A phenylalanine on a beta strand gave this site its most distinctive feature: an aromatic ring around which side chains from separate binder helices could gather. Several tyrosines and arginines lay elsewhere on the surface. The target was a ChsH2 rubredoxin-like zinc ribbon domain-containing protein from Ferroplasma, and its partner was a 94-residue helical minibinder. Every structure and binding outcome described here was predicted by computation, and none was measured.

Target sequence: MKLDEIYEEYNKHFSIGILPYTKCMNCGKVYYYPRDSCPVCGKGDLKIMQSTGHGTVYSYTKFNNGFYGIISFSEGFRAYMDISGNNPGIGMEVEIKFKKIKDNLLPYAELR

Starting binder: HKKTKMSKLFEKNEKKILKVLKKRKKFFFGFSKEEFLKKFLKIEEKYPDEMDKIFDNLKSAKKEEILSEFEEDIDFFVEFLDNIIAKFIIEYEQ

The predicted pose of the binder on its target:
């Protein structure tokens, strides 16, 4: 699958409220961000998977009036996104929701 | 004026980053690769204190592990920067 096709599939998943991720079928490593080859083993057999959308706050920061950070997901990948809520903390549980940012529907982490 | 931690990481990994950018037509926020680089440099010049704050204010058990992860996963790093650039455009230039 070409990189542009992976981005299109991600956007389709976002539009129906599903968080995708990518798994290397050769070595089993998982990633959030689209790529056409595995950085660990170098193979190009990458499959789009569906996440449960459950994770924990790995890092966070406040920027202006919002929170942002890195979420660790139960499937073993990490992603940077908006965090909704007033008091994020390391290790707090989140559930992924979706909101429109500019022209795109994108995931954000809702504190549970 | 000192360079940000993000600018230092970008310079250290510039060849790898440019290789990843050449494969991409757009990011999740819709920037072209040329627009990404242009906006990153502009934000670094105009808002260096704010760029320092984004990474320096990250609350984490070990920030060095985050920097190491970015170096091992350049696709993650460029999408992280794309997200930050989009935040600056929304907040400071629109």
């Amino acid at each position: 699958m070409k990189l542009d096709e992976i981005y299109e599939e991600y956007n389709k998943h976002f539009s129906i409220g599903i968080l995708p991720y990518t798994k290397c079928m050769n070595c089993g490593k998982v990633y959030y961000y689209p790529r056409d080859s595995c950085p660990v083993c170098g193979k190009g057999d990458l499959k789009i998977m569906q996440s449960t959308g459950h994770g924990t706050v790995y890092s966070y920061t406040k920027f202006n009036n919002g929170f942002y950070g890195i979420i660790s997901f139960s499937e073993g990948f990490r992603a940077y996104m908006d965090i909704s809520g007033n008091n994020p903390g390391i290790g707090m549980e989140v559930e992924i929701k979706f909101k429109k940012i500019k022209d795109n529907l994108l995931p954000y982490a809702e504190l549970r | 004026h000192k360079k940000t931690k993000m600018s230092k990481l970008f310079e250290k990994n510039e060849k790898k980053i440019l290789k990843v950018l050449k494969k991409r037509k757009k990011f999740f926020f819709g920037f072209s690769k040329e627009e990404f680089l242009k906006k990153f440099l502009k934000i670094e010049e105009k808002y260096p204190d704010e760029m320092d704050k984004i990474f320096d204010n990250l609350k984490s058990a070990k920030k060095e592990e985050i920097l190491s992860e970015f170096e091992e996963d350049i696709d993650f790093f460029v999408e992280f920067l794309d997200n930050i650039i989009a935040k600056f455009i929304i907040e400071y230039e629109q």

Each trial was compared with the baseline, the best design up to that point. The first substitution, Glu72Asp, shortened a side chain in the binder's helix 4 that only grazed target Pro39. Its effect, in essence, was to leave predicted binding as it was, and it was not kept. The aspartate made no lasting contact, suggesting that little depended on the reach of this acid.

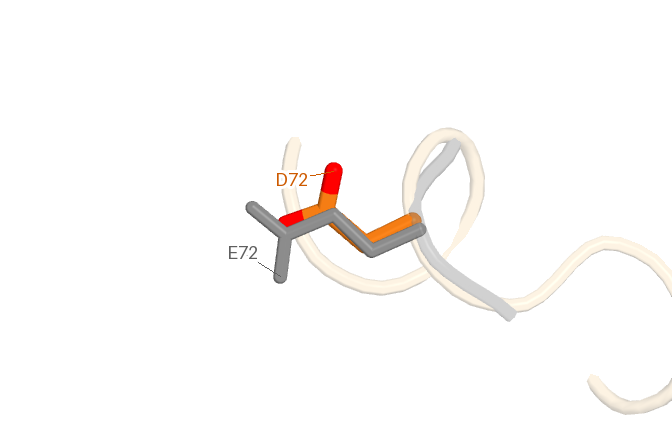
Glu72Asp is shown with the old side chain gray and the new one orange; target residues, blue in the close-ups, lie too far away to be drawn here. Throughout, dashed lines are the polar contacts of just the one model drawn; the discussion ignores those that don't recur across predictions.

Phe28Leu/Lys62Asn changed two binder loops. Phe28 had rested against target Tyr7, Tyr10, Phe14, Pro34 and Leu106, while Lys62 had brushed target Tyr58. What followed was a predicted enhancement of binding, and the variant became the baseline. Leu28 exchanged target Leu106 for Tyr32 and Tyr33, Asn62 remained at the fringe, and binder Glu65 gained a salt bridge to target Arg78. Leucine may have fitted the aromatic patch more comfortably, but neither substitution was tested alone.

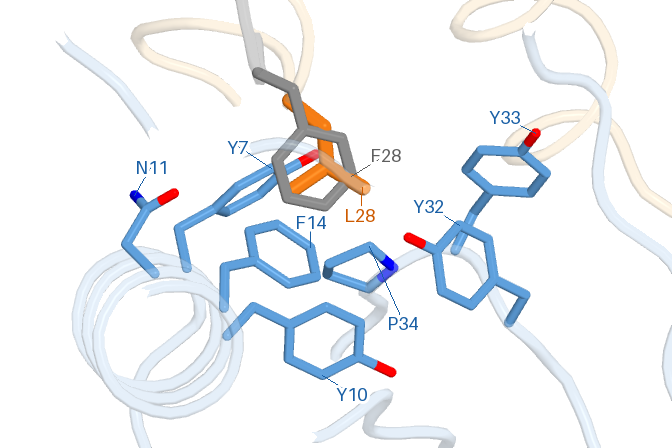
Phe28Leu is shown among target Tyr7, Tyr10, Phe14, Tyr32, Tyr33 and Pro34.

Ile54Val trimmed a helix 3 residue that lay against target Phe63. Predicted binding by this variant trailed that of the baseline. Valine still reached the ring, perhaps less snugly. Elsewhere, binder Arg24 lost its hydrogen bonds to target Tyr7 and the Pro34 backbone, a change that the local contacts did not explain.

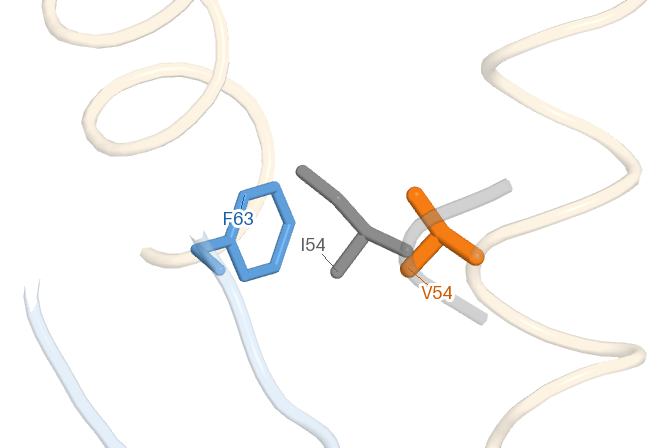
Ile54Val is shown beside target Phe63.

Arg24Ile/Leu58Glu replaced that arginine, which also touched target Leu3, together with a helix 3 leucine seated on target Tyr60 and Thr61. What the pair did was sharply reduce predicted binding. The variant could not be placed reliably on the target. Losing hydrogen bonds and pushing a charge into a packed position were both plausible causes, and the trial could not separate them.

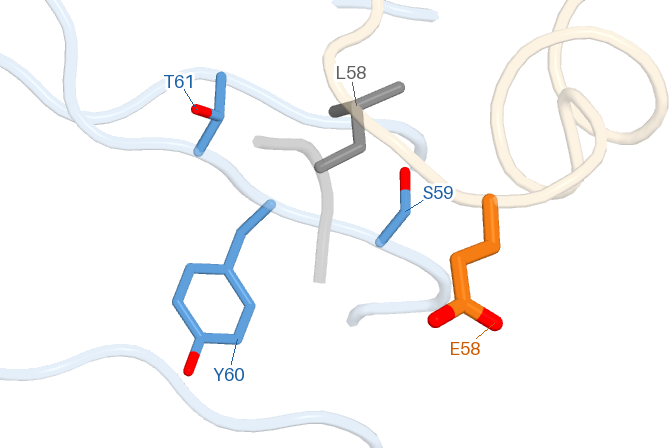
Leu58Glu is shown near target Ser59, Tyr60 and Thr61, with the variant superimposed on the earlier design's pose.

The binder was next altered by Glu65Val, at a helix 4 glutamate that hydrogen-bonded to target Tyr58 and paired with target Arg78. Severe impairment of binding was predicted. Valine scarcely reached the tyrosine, and the binder loop carrying Arg24 and Leu28 also shed contacts. The position probably needed a carboxylate, since a short hydrocarbon could satisfy neither polar partner.

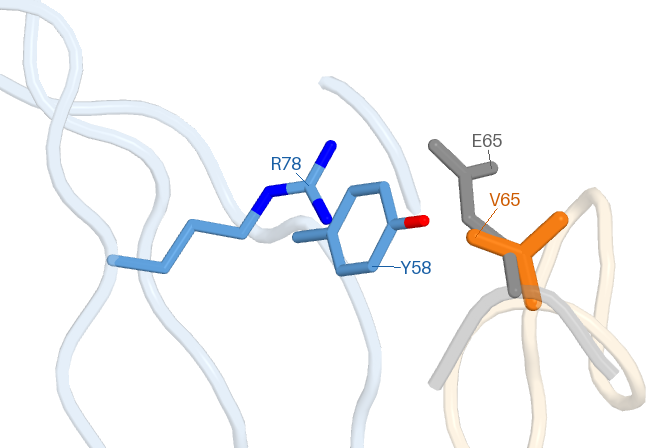
Glu65Val is shown with target Tyr58 and Arg78.

Ser60Glu enlarged a loop residue in glancing contact with target Tyr58, Ser59 and Ile90. Computed binding fell far behind that of the baseline. The glutamate found no steady partner and its neighbours rearranged, with binder Asn57 and Lys59 losing backbone hydrogen bonds to target Thr61 and Tyr60. Serine may have mattered because its small size and neutrality let this segment settle beside the target strand.

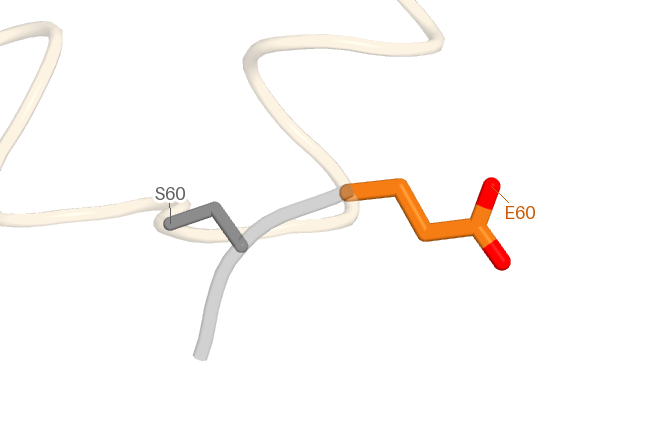
Ser60Glu is shown with the old binder superimposed on the new pose and no target residue near enough to draw.

Asp73Trp/Ile84Leu exchanged a loop aspartate that formed a salt bridge with target Arg35 and a helix 5 isoleucine that rested on target Tyr80. The effect was to cut predicted binding steeply. No dependable arrangement of the complex emerged. Trading an ion pair for a bulky indole was the more drastic chemical change, although the altered branching at position 84 could also have contributed.

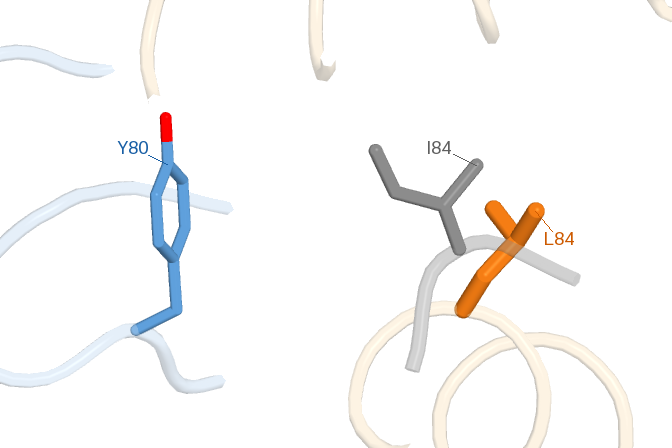
Ile84Leu is shown beside target Tyr80.

Phe29Leu changed a loop residue whose ring leaned on target Ile101 and Leu106. The predicted consequence was impaired binding. Leucine held on to neither residue, presumably because it lacked the reach of phenylalanine. The same exchange had been accommodated at binder position 28, so even adjacent sites appeared to differ in their needs.

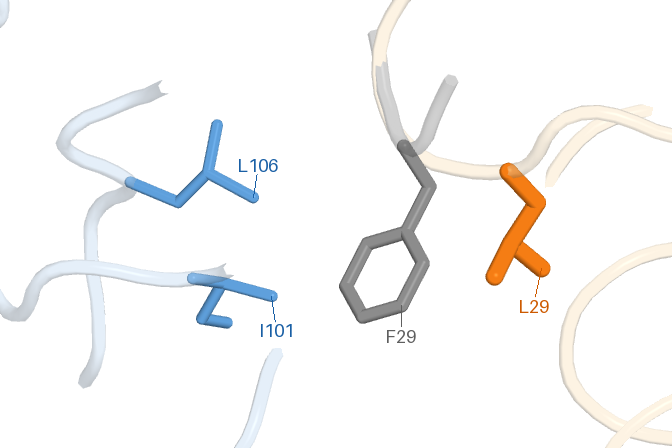
Phe29Leu is shown with target Ile101 and Leu106.

Lys59Leu replaced a helix 3 lysine that lay against target Tyr60 and shared a main-chain hydrogen bond with it. Modelled binding surpassed that of the baseline, and the substitution was carried forward alongside Phe28Leu/Lys62Asn. The leucine itself kept no persistent contact with the target. Instead, binder Ile54 and Asn57 settled against target Thr61, and Asn57 traded its backbone hydrogen bond to that residue for one through its side chain. The benefit was probably indirect, perhaps arising from a small adjustment in the seating of helix 3.

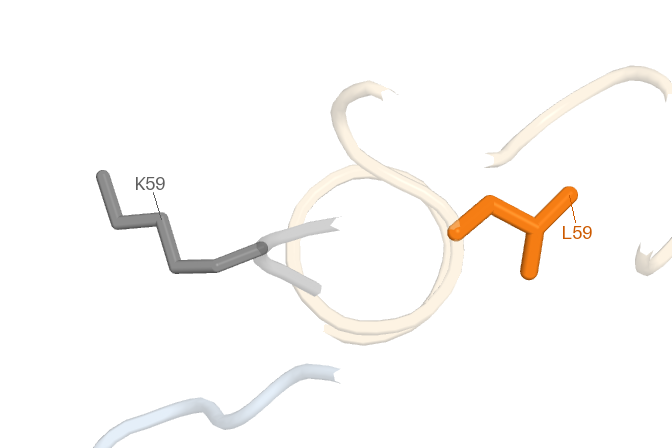
Lys59Leu is shown with the old binder overlaid on the new pose and no target residue within drawing distance.

Leu58Tyr put an aromatic ring at the neighbouring position, where leucine touched target Tyr60, Thr61 and Gly69 and made a backbone hydrogen bond to target Ser59. What it did was greatly weaken predicted binding. Tyrosine kept the hydrogen bond and the contacts with Thr61 and Gly69, but left Tyr60 for target Tyr68 and Ile70. Meanwhile binder Ile84 parted from target Tyr68, and binder Phe88 and Tyr92 from target Phe63. The larger side chain may have gained its new contacts by crowding helix 5 aside.

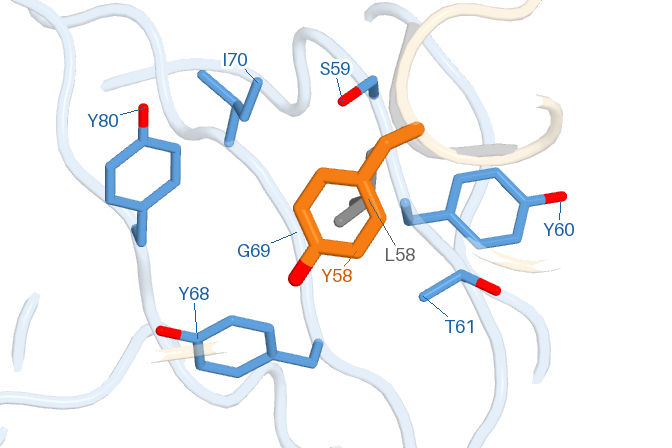
Leu58Tyr is shown among target Ser59, Tyr60, Thr61, Tyr68, Gly69 and Ile70.

Phe80Tyr added a hydroxyl to a binder ring in helix 5 that met the target's own Tyr80. No net effect on binding was predicted, and the baseline stood. The two rings remained together, while binder Leu58 gained a contact with target Ile70 and binder Glu79 one with target Tyr80. There was apparently room for the hydroxyl but no new hydrogen bond to reward it.

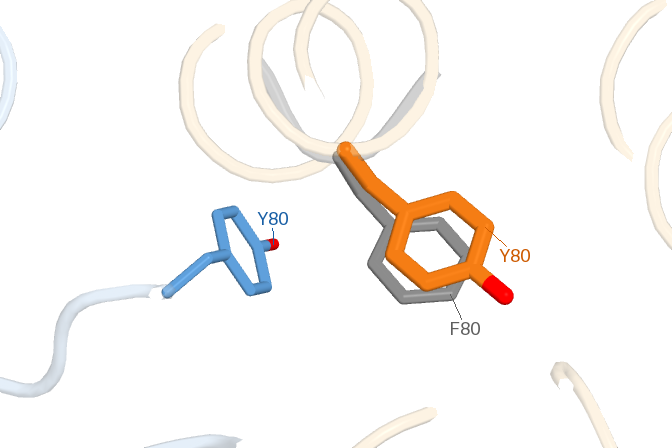
Binder Phe80Tyr is shown beside target Tyr80.

Lys53Glu/Glu91Lys reversed two charges. Lys53 in helix 3 had no regular partner on the target, whereas Glu91 in helix 5 lay against target Phe63 and hydrogen-bonded to the backbone of target Asn65. Expected binding resembled that of the baseline, and the pair was not retained. Glu53 stayed out of the interface, and Lys91 touched target Phe63 and Asn64 without the hydrogen bond. Binder Glu50 joined the group around Phe63 as binder Tyr92 left it, so gains and losses may have balanced.

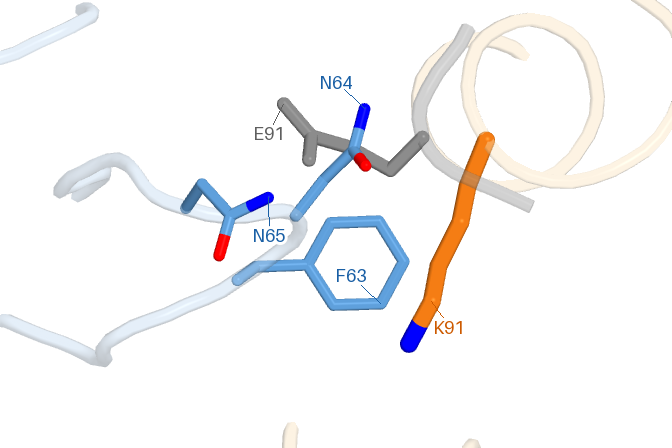
Glu91Lys, from the double substitution, is shown with target Phe63, Asn64 and Asn65.

Glu91Lys was then tried alone, again replacing the glutamate that met target Phe63 and Asn65. It essentially left computed binding where it was, and it too was set aside. The lysine made the same contacts as before, which argued against two large, opposing effects in the preceding trial. Either charge seemed acceptable here, possibly because both side chains could lay methylene groups against the ring.

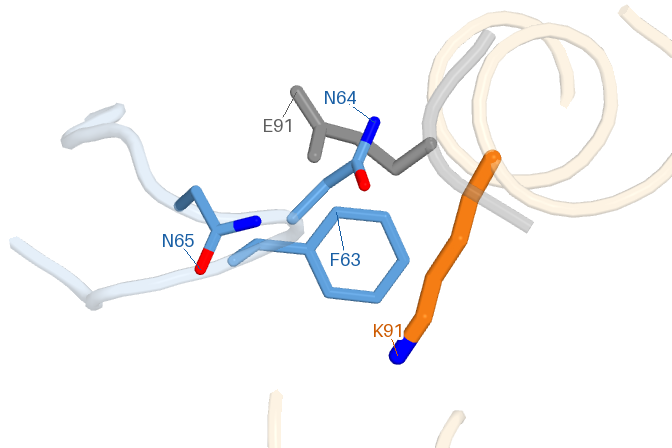
Glu91Lys alone is shown with target Phe63, Asn64 and Asn65.

Asp73Ser/Phe88Val altered both the aspartate paired with target Arg35 and a helix 5 ring that pressed on target Phe63. A large predicted impairment followed. Ser73 merely skimmed target Pro39, Val88 made no lasting contact, and binder Tyr92 also drew away from Phe63. Binder Asp75 took up a salt bridge with Arg35, which evidently did not make up the loss. Both variants lacking Asp73 fared poorly, but each carried a second substitution, so the blame could not be assigned to that position alone.

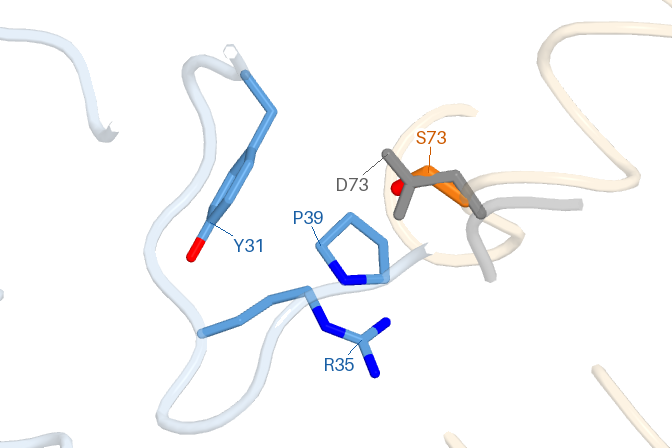
Asp73Ser is shown near target Tyr31, Arg35 and Pro39.

Lys25Tyr/Tyr92Trp replaced a loop lysine lying against target Asp4 and a helix 5 tyrosine resting on target Phe63. Predicted binding fell short of the baseline's. Tryptophan still met Phe63, but Tyr25 found no stable footing on the target. Removing a positive charge near Asp4 may have been the cost, though a poorer fit of the larger ring could not be excluded.

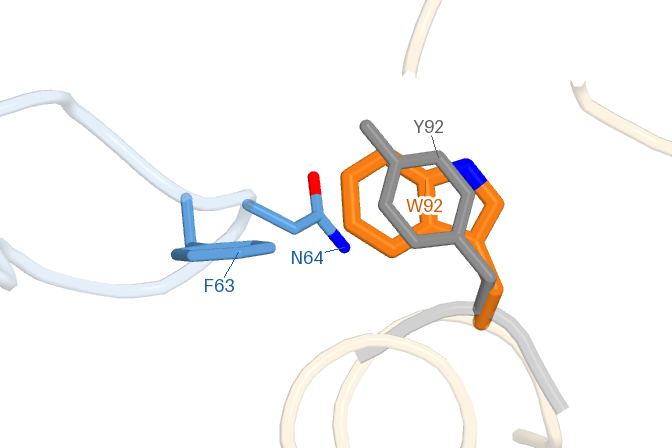
Tyr92Trp is shown with target Phe63 and Asn64.

Phe80Leu/Asn83Met changed two helix 5 residues that both touched target Tyr80, with Asn83 also hydrogen-bonding to target Tyr68. Together they lowered modelled binding. Leu80 stayed against Tyr80, while Met83 left it and lay on Tyr68 without the hydrogen bond. Binder Ile84 lost its contact with Tyr68, and binder Glu72 gained a salt bridge to target Lys29. The missing aromatic pairing, the missing hydrogen bond or both may have accounted for the decline.

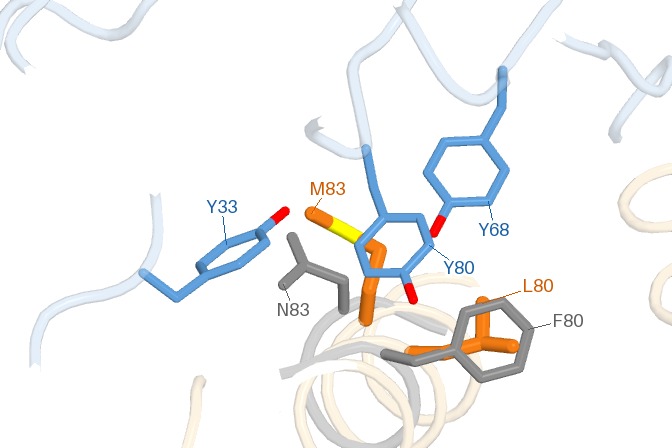
Phe80Leu and Asn83Met are shown with target Tyr33, Tyr68 and Tyr80.

The best design overall carried Phe28Leu/Lys59Leu/Lys62Asn. It was predicted to bind far better than the starting binder, and its interface was modelled with confidence. In that model Asn62 lay against target Tyr58 and hydrogen-bonded to its backbone, whereas binder Arg24, Leu28 and Phe29 were no longer among the steady contacts, leaving the role of their loop uncertain.

Final binder: HKKTKMSKLFEKNEKKILKVLKKRKKFLFGFSKEEFLKKFLKIEEKYPDEMDKIFDNLLSANKEEILSEFEEDIDFFVEFLDNIIAKFIIEYEQ

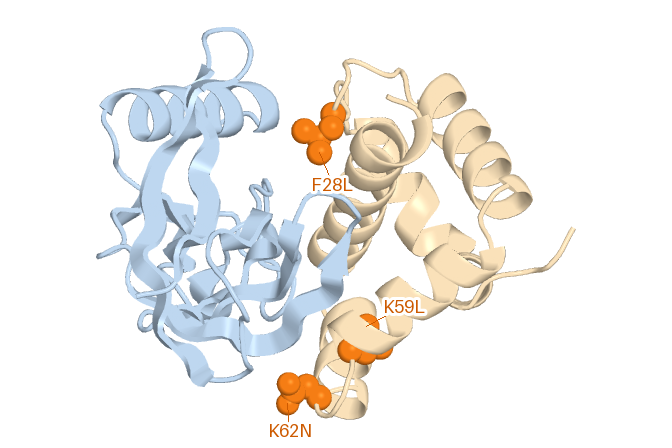
The whole final complex is shown with the target pale blue, the binder pale orange and the side chains that differ from the start as orange spheres.

The predictions favored a binder that covered the target's strands with well-fitted nonpolar side chains and met its charges with opposite ones. Target Phe63 was surrounded by binder Ile54, Phe88 and Tyr92 and the long side chains of Lys87 and Glu91. Target Tyr80 received the rings of binder Phe76 and Phe80, and target Tyr68 a hydrogen bond from binder Asn83. Acids at binder positions 65 and 69 faced target Arg78, another at 73 faced target Arg35, and lysines at 23 and 87 paired with target Asp36 and Asp82. Several of these roles were inferred from contacts or paired substitutions only.

Single substitutions gave the firmest guidance, favoring phenylalanine at binder position 29, isoleucine at 54, leucine at 58 and 59, a small serine at 60 and glutamate at 65. Positions 53 and 91 tolerated charge reversal, 72 a shorter acid and 80 an added hydroxyl. What the predictions disfavored was shrinking the hydrophobic residues at 29 and 54, giving up the polar pairings at 65, and introducing bulk or negative charge at 58 and 60, where the binder ran close beside the target strand.